# Editing a nanobody against a Butyricicoccus DUF3846 protein

A tyrosine on a helix, with acidic and hydrophobic residues around it, marks the binding site studied here. The target is a DUF3846 domain-containing protein from Butyricicoccus, possibly just one domain of it, and the binder is a nanobody. Nothing here has been made or tested in a laboratory: all structures and binding effects are computed.

Target sequence: MCRMNVLMIDTEHRMYWDDVPNTLEALQAAVGGNIEVVPMDTHLCVICNEEDKLLGLPPVAAMPARRDVLCGPLVICRTTPDGEFTDAEEDDLYTVGEYLILVRCTEGDQ

Starting nanobody: QVQLVESGGGLVQAGGSLRLSCAASGITFPFDYMAWYRQDPGKQRALVARIRIGGSTAYDDSVKGRFTISRDNAKNTVHLQMNSLKPEDTAVYYCNALDKSRVKFYWGQGTQVTVSS

Numbering runs sequentially along each chain, without an antibody scheme. Every step makes two edits to the parent, the best nanobody so far. The edits carry forward only if the variant outperforms that parent in silico.

## Step 1: D32→Y and F105→R

What happens when CDR1 gains a ring and CDR3 trades one for a charge? Computed binding goes down sharply, and the variant cannot be placed reliably on the target.

In the parent, D32 rests against target Y94 and makes a backbone hydrogen bond to it, while F105 covers target M15, V96 and G97. Arginine probably suits that nonpolar patch poorly, though the bulkier Y32 may also contribute.

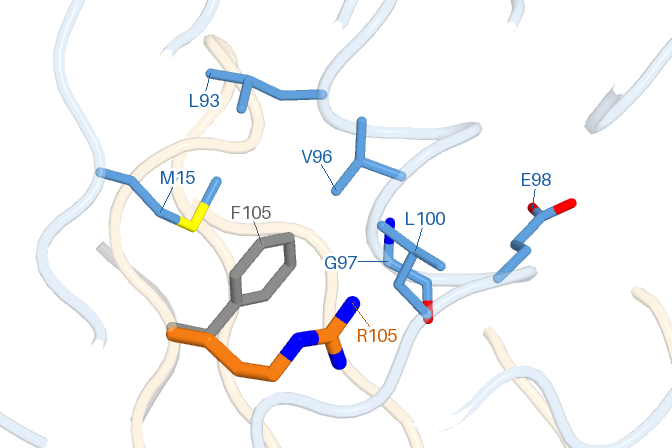
F105→R laid onto the parent's pose near target M15, V96 and G97, with the old side chain gray, the new one orange and target residues blue. The close-ups each come from a single predicted structure, whose polar contacts are dashed; the text counts only contacts that most of the models share.

## Step 2: V103→I and Y106→I

How do two isoleucines in CDR3 fare? They are predicted to impair binding, and the binding mode becomes uncertain.

The parent's V103 sits against target M15 and L93, whereas its Y106 has no consistent contact. Isoleucine keeps valine's character but adds a carbon, which may crowd the spot. Losing Y106 could also affect the loop's shape.

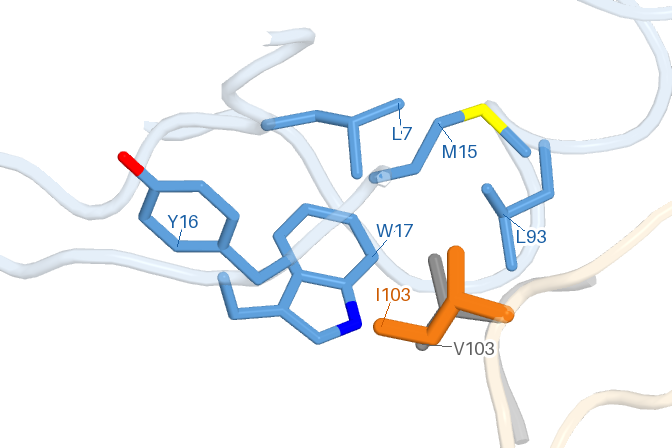
V103→I beside target L7, M15, W17 and L93.

## Step 3: R52→K and K100→I

What follows from a lysine in CDR2 and an isoleucine in CDR3? The pair is expected to reduce affinity greatly, with no dependable pose.

The parent's R52 lies against target Y94. Its K100 packs along target E90, L93 and Y94 and forms a salt bridge with D91. Isoleucine cannot pair with an acid, and lysine lacks arginine's flat end group, so either edit could be costly.

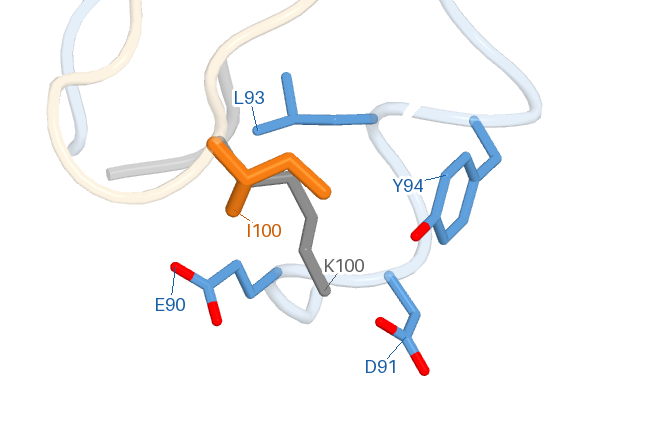
K100→I overlaid on the parent's pose, with target E90, D91, L93 and Y94.

## Step 4: G54→D and K104→R

What do an acid in CDR2 and a different base in CDR3 do? They are predicted to improve binding, and this variant becomes the parent.

Binder position 54 has no lasting target contact before or after. K104 only grazes target D109, and R104 finds no steady partner. The contacts do not explain the gain, and neither edit can be credited alone.

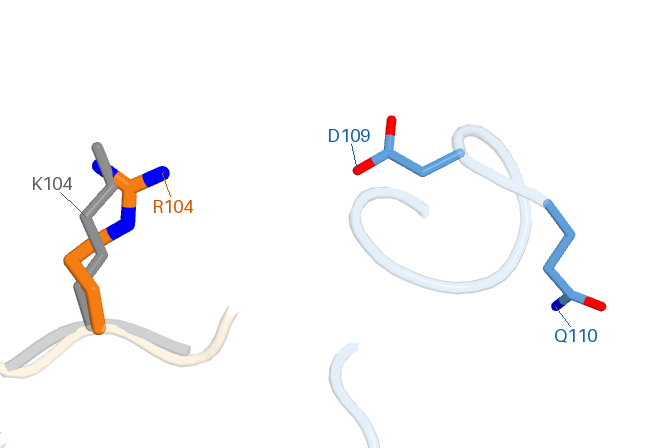
K104→R with target D109 and Q110.

## Step 5: R50→V and F105→Y

What if CDR2 loses a charge while a CDR3 ring gains a hydroxyl? The variant underperforms badly in silico and has no convincing placement.

Valine cannot make the salt bridge that the parent's R50 forms with target E98. Tyrosine keeps the ring of F105 but may press a polar group into the patch at target M15, V96 and G97.

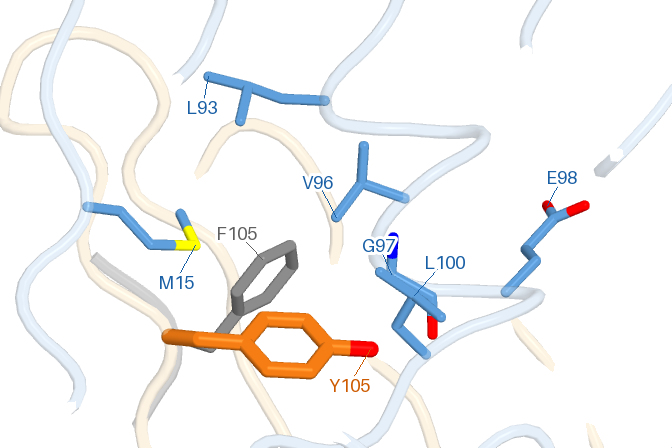
F105→Y set on the parent's pose, near target M15, V96 and G97.

## Step 6: Y33→R and K100→L

What comes of adding a positive charge to CDR1 and removing one from CDR3? The combination is predicted to be strongly deleterious, leaving the pose unresolved.

The parent's Y33 touches target Y94 and E98, but the contacts of R33 cannot be read here. Leucine at binder position 100, like isoleucine before it, cannot form the salt bridge to target D91, a plausible cause of the drop.

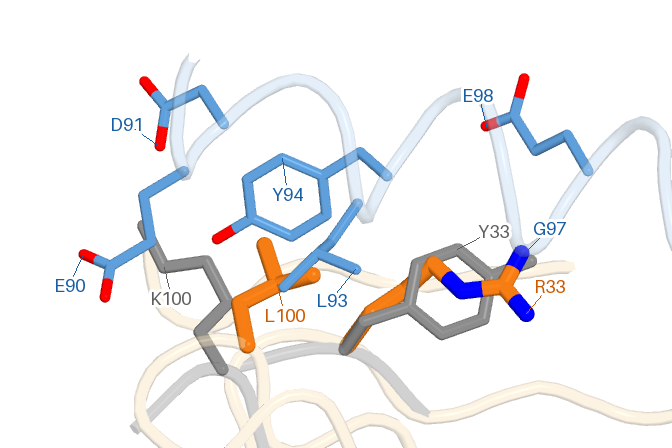
K100→L and Y33→R overlaid on the parent's pose, with target E90, D91, Y94 and E98.

## Step 7: Y33→N and R52→M

How does the nanobody respond to asparagine in CDR1 and methionine in CDR2? Computed binding goes down steeply, and no trustworthy complex emerges.

Both of the parent's residues lean on target Y94. Asparagine has a shorter reach than tyrosine, and methionine lacks the charge that lets arginine interact favorably with a ring. Together they may leave Y94 poorly held.

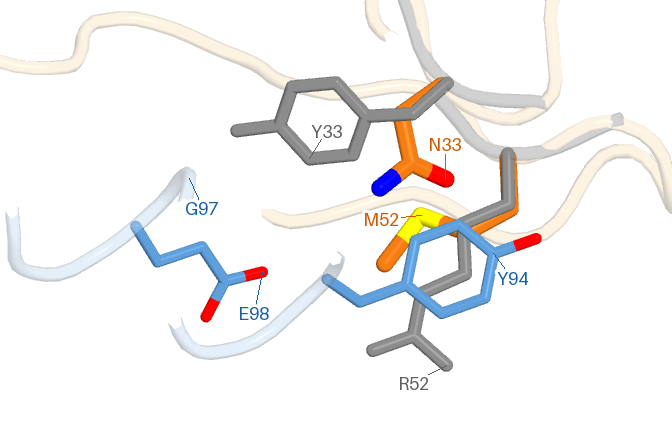
Y33→N and R52→M placed on the parent's pose, around target Y94, G97 and E98.

## Step 8: Y33→R and V103→H

What is the effect of arginine in CDR1 with histidine in CDR3? A large reduction in affinity is expected, and the docking is uncertain.

Histidine is bigger and more polar than the parent's valine, so it may fit poorly against target M15 and L93. The effect of replacing Y33, next to target Y94 and E98, cannot be separated from this.

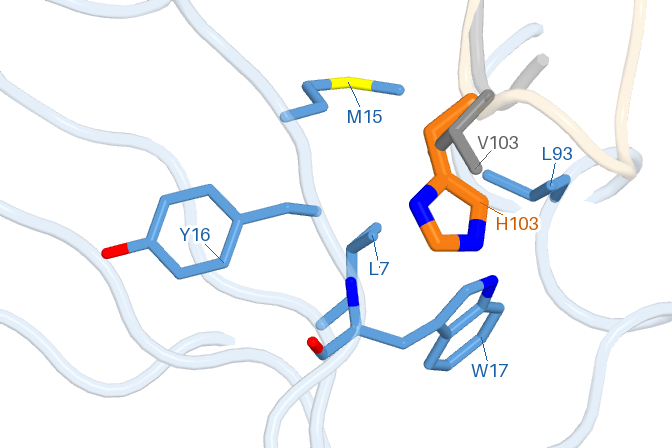
V103→H laid onto the parent's pose, near target M15, W17 and L93.

## Step 9: Y33→H and F105→H

What happens when aromatic residues in CDR1 and CDR3 both become histidine? This is predicted to impair binding severely, with no well-defined pose.

Histidine offers a smaller, more polar ring. At binder position 105 it probably covers target M15, V96 and G97 less well than phenylalanine, and at 33 it may alter the fit against target Y94 and E98.

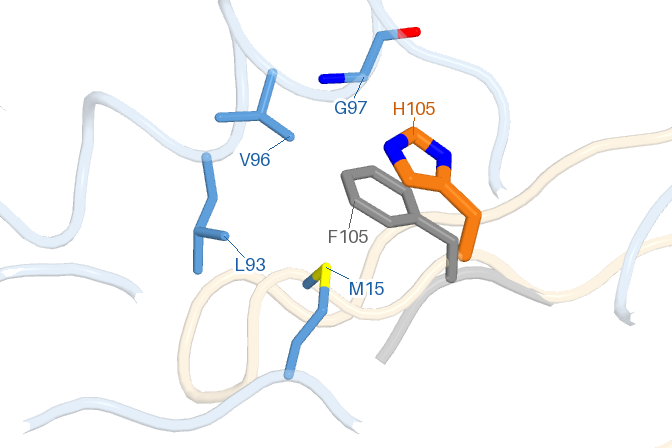
F105→H on the parent's pose, with target M15, L93, V96 and G97.

## Step 10: R50→Q and F105→Y

How does glutamine in CDR2 fare alongside tyrosine in CDR3? The variant greatly underperforms the parent in silico, and its position on the target is unclear.

Glutamine can hydrogen-bond, but it lacks the charge with which binder R50 pairs with target E98. Because Y105 is also present, as in step 5, the lost charge and the added hydroxyl both remain possible causes.

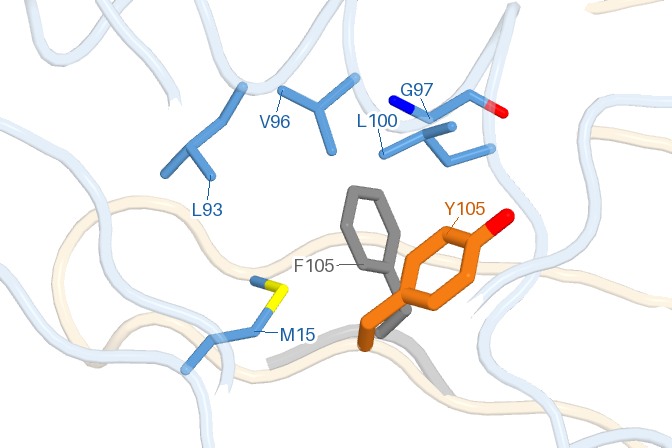
F105→Y superimposed on the parent's pose, beside target M15, V96 and G97.

## Step 11: K100→I and V103→W

What does a more hydrophobic CDR3 do? These edits are predicted to be highly deleterious, and no reliable binding mode is found.

Isoleucine gives up the ionic link to target D91. Tryptophan is far larger than the valine that sits against target M15 and L93, so it may not fit even though the surface is nonpolar.

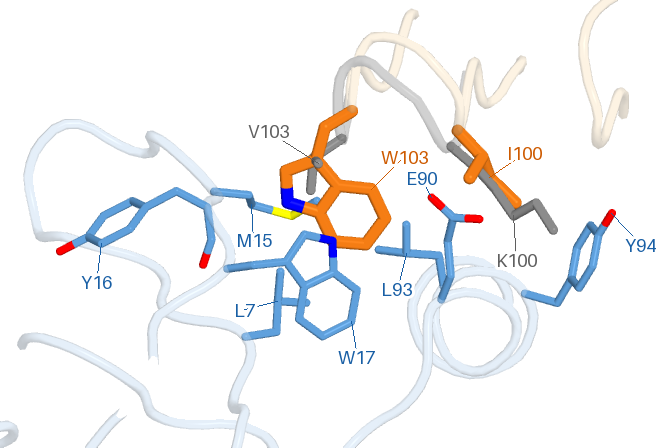
V103→W and K100→I laid onto the parent's pose, with target M15, W17, E90, L93 and Y94.

## Step 12: I53→F and L98→W

What if CDR2 and CDR3 each gain an aromatic ring? Computed binding goes down a long way, and the pose is left in doubt.

The parent's I53 only brushes target Y94, while its L98 nestles against L93 and Y94. A tryptophan there could push the helix away, although F53 may share the blame.

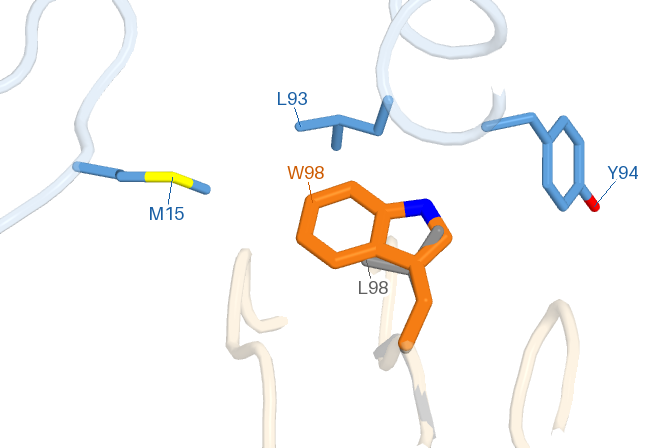
L98→W overlaid on the parent's pose, near target M15, L93 and Y94.

## Step 13: Y33→R and R52→K

How do arginine in CDR1 and lysine in CDR2 work together? They are expected to reduce affinity markedly, with no credible placement.

Both of the binder's original residues touch target Y94. K52 keeps the charge of R52, yet it has now appeared in two poor variants. The shape of arginine may matter there, though the accompanying edits prevent a firm conclusion.

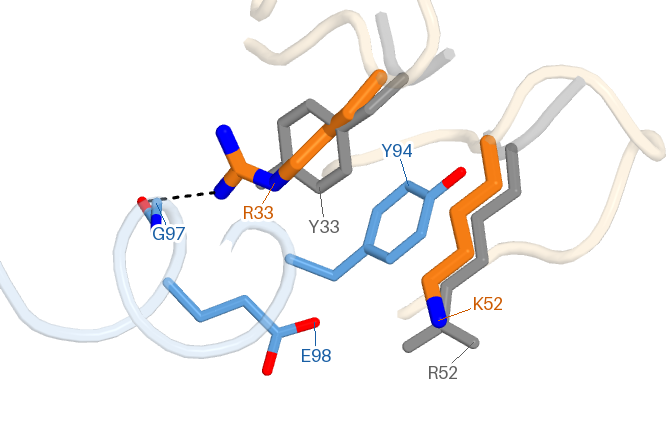
Y33→R and R52→K with target Y94, G97 and E98.

## Step 14: R52→T and I53→T

What follows from two neighboring threonines in CDR2? Binding is predicted to be heavily impaired, and the complex cannot be modelled with confidence.

Threonine is probably too short to lie against target Y94 as binder R52 does. Since the parent's I53 makes only a glancing contact with that ring, position 52 is the likelier cause.

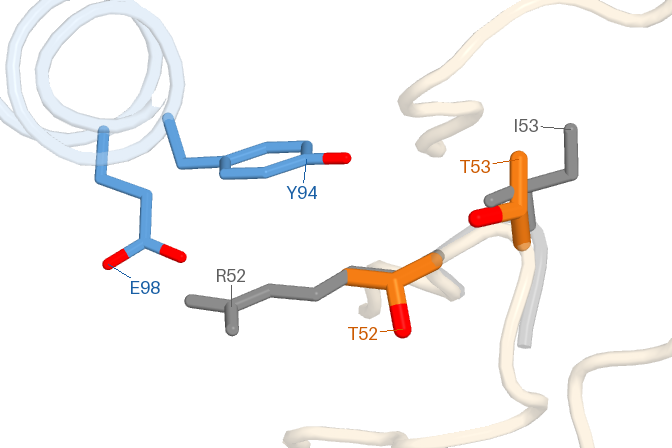
R52→T and I53→T set on the parent's pose, with target Y94 and E98.

## Step 15: Y33→S and I53→V

What is the effect of smaller side chains in CDR1 and CDR2? In silico, the variant underperforms by a wide margin and settles into no clear pose.

Serine likely lacks the reach to touch target Y94 and E98 as the parent's Y33 does. Valine is a milder change, at a binder position on the fringe of Y94.

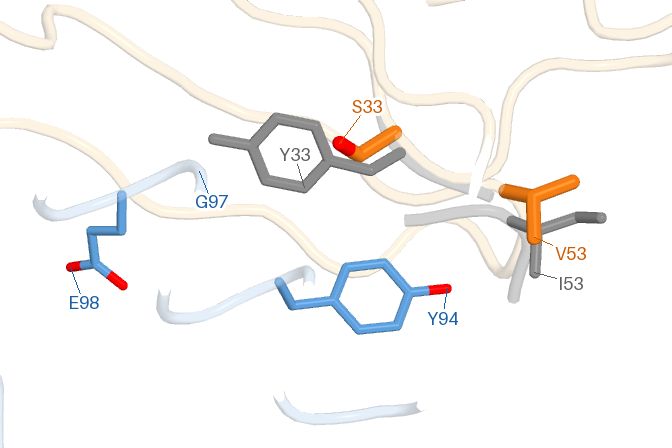
Y33→S and I53→V near target Y94, G97 and E98.

## Step 16: Y33→R and V103→A

What comes of arginine in CDR1 with alanine in CDR3? The pair is predicted to improve binding greatly, and the variant becomes the parent.

Binder R33 keeps tyrosine's contact with target Y94 and turns the contact with E98 into a salt bridge. It also lies against target G97 and hydrogen-bonds to its backbone. A long, positive side chain appears well suited to this ring, backbone and acid. Binder A103 still touches target L93 but gives up valine's contact with M15.

R33 also appears in steps 6, 8 and 13, where computed binding falls sharply, so its context matters. Step 8 differs from this variant only in having histidine at binder position 103, which suggests that a small residue there lets the interface close. Neither edit is tried alone, so the gain over the previous parent belongs to the pair.

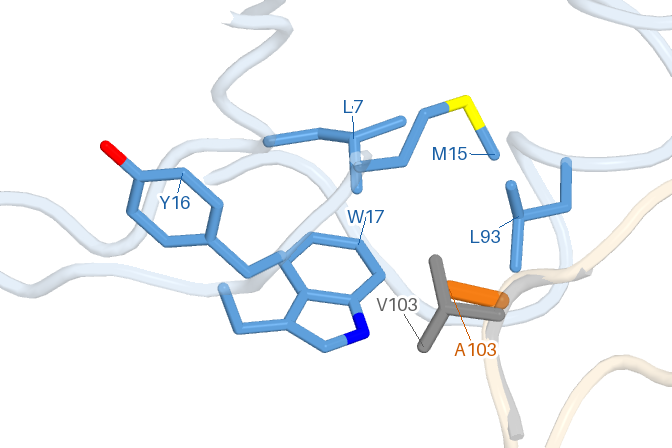
V103→A beside target L7, M15, W17 and L93.

## Step 17: F29→S and K100→L

What do serine in CDR1 and leucine in CDR3 do to this parent? A large loss of affinity is expected, and the pose is no longer dependable.

The parent's F29 has no regular target contact, though it may support its loop. Its K100 now forms salt bridges with both target E90 and D91, besides resting on L93 and Y94. Leucine cannot replace those charge pairs, which probably explains much of the drop.

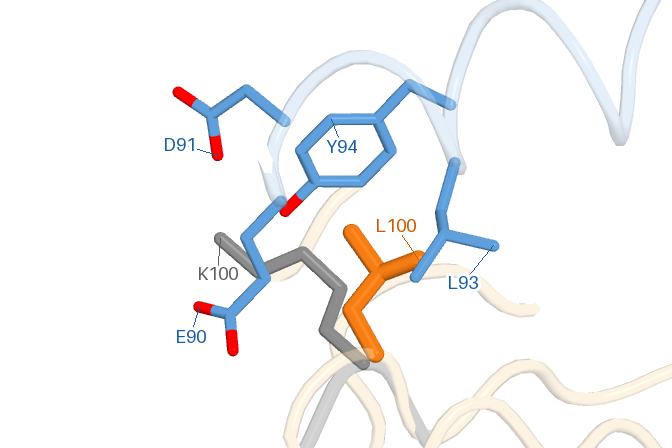
K100→L laid onto the parent's pose, with target E90, D91, L93 and Y94.

## The resulting nanobody

The best design overall comes from step 16 and carries Y33→R, G54→D, V103→A and K104→R. It far outperforms the starting nanobody in silico, and its interface is predicted with confidence.

Final nanobody: QVQLVESGGGLVQAGGSLRLSCAASGITFPFDRMAWYRQDPGKQRALVARIRIDGSTAYDDSVKGRFTISRDNAKNTVHLQMNSLKPEDTAVYYCNALDKSRARFYWGQGTQVTVSS

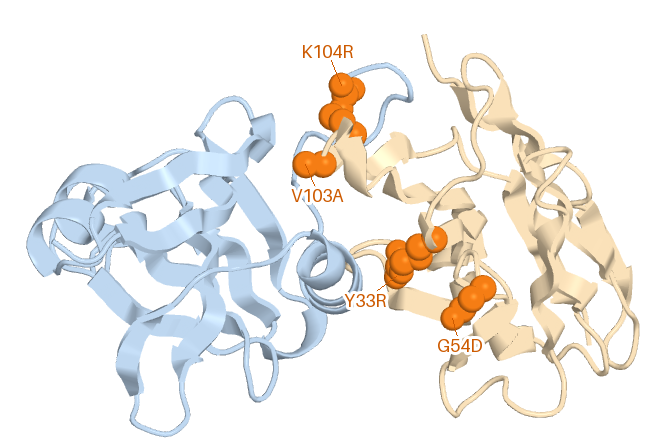
The whole final complex, with the target pale blue, the binder pale orange and the side chains that differ from the start as orange spheres.

## What this target wants from a binder

The predictions favor a binder that surrounds target Y94, here with D32, R33, R52, L98 and K100. They also favor long, positive side chains facing the helix's acids: binder R33 and R50 for target E98, and binder K100 for target E90 and D91.

On the nonpolar face, the favored combination is phenylalanine at binder position 105, over target M15, V96 and G97, with leucine at 98 and a small alanine at 103 against target L93.

The binder's framework also takes part, although no edit probes it. Y37 hydrogen-bonds to the backbone of target G97 and touches I101, while W107 rests on target I101, C105 and T106. In CDR3, binder R104 meets target Q110 in the final model.

The predictions disfavor removing the binder's charge at 50 or 100, replacing R52, putting polar groups at 105, placing shorter polar residues at 33, and adding bulk at 32, 98 or 103. Because every edit comes with a partner, these are inferences, firmest where the pattern recurs, as at binder positions 52, 100, 103 and 105.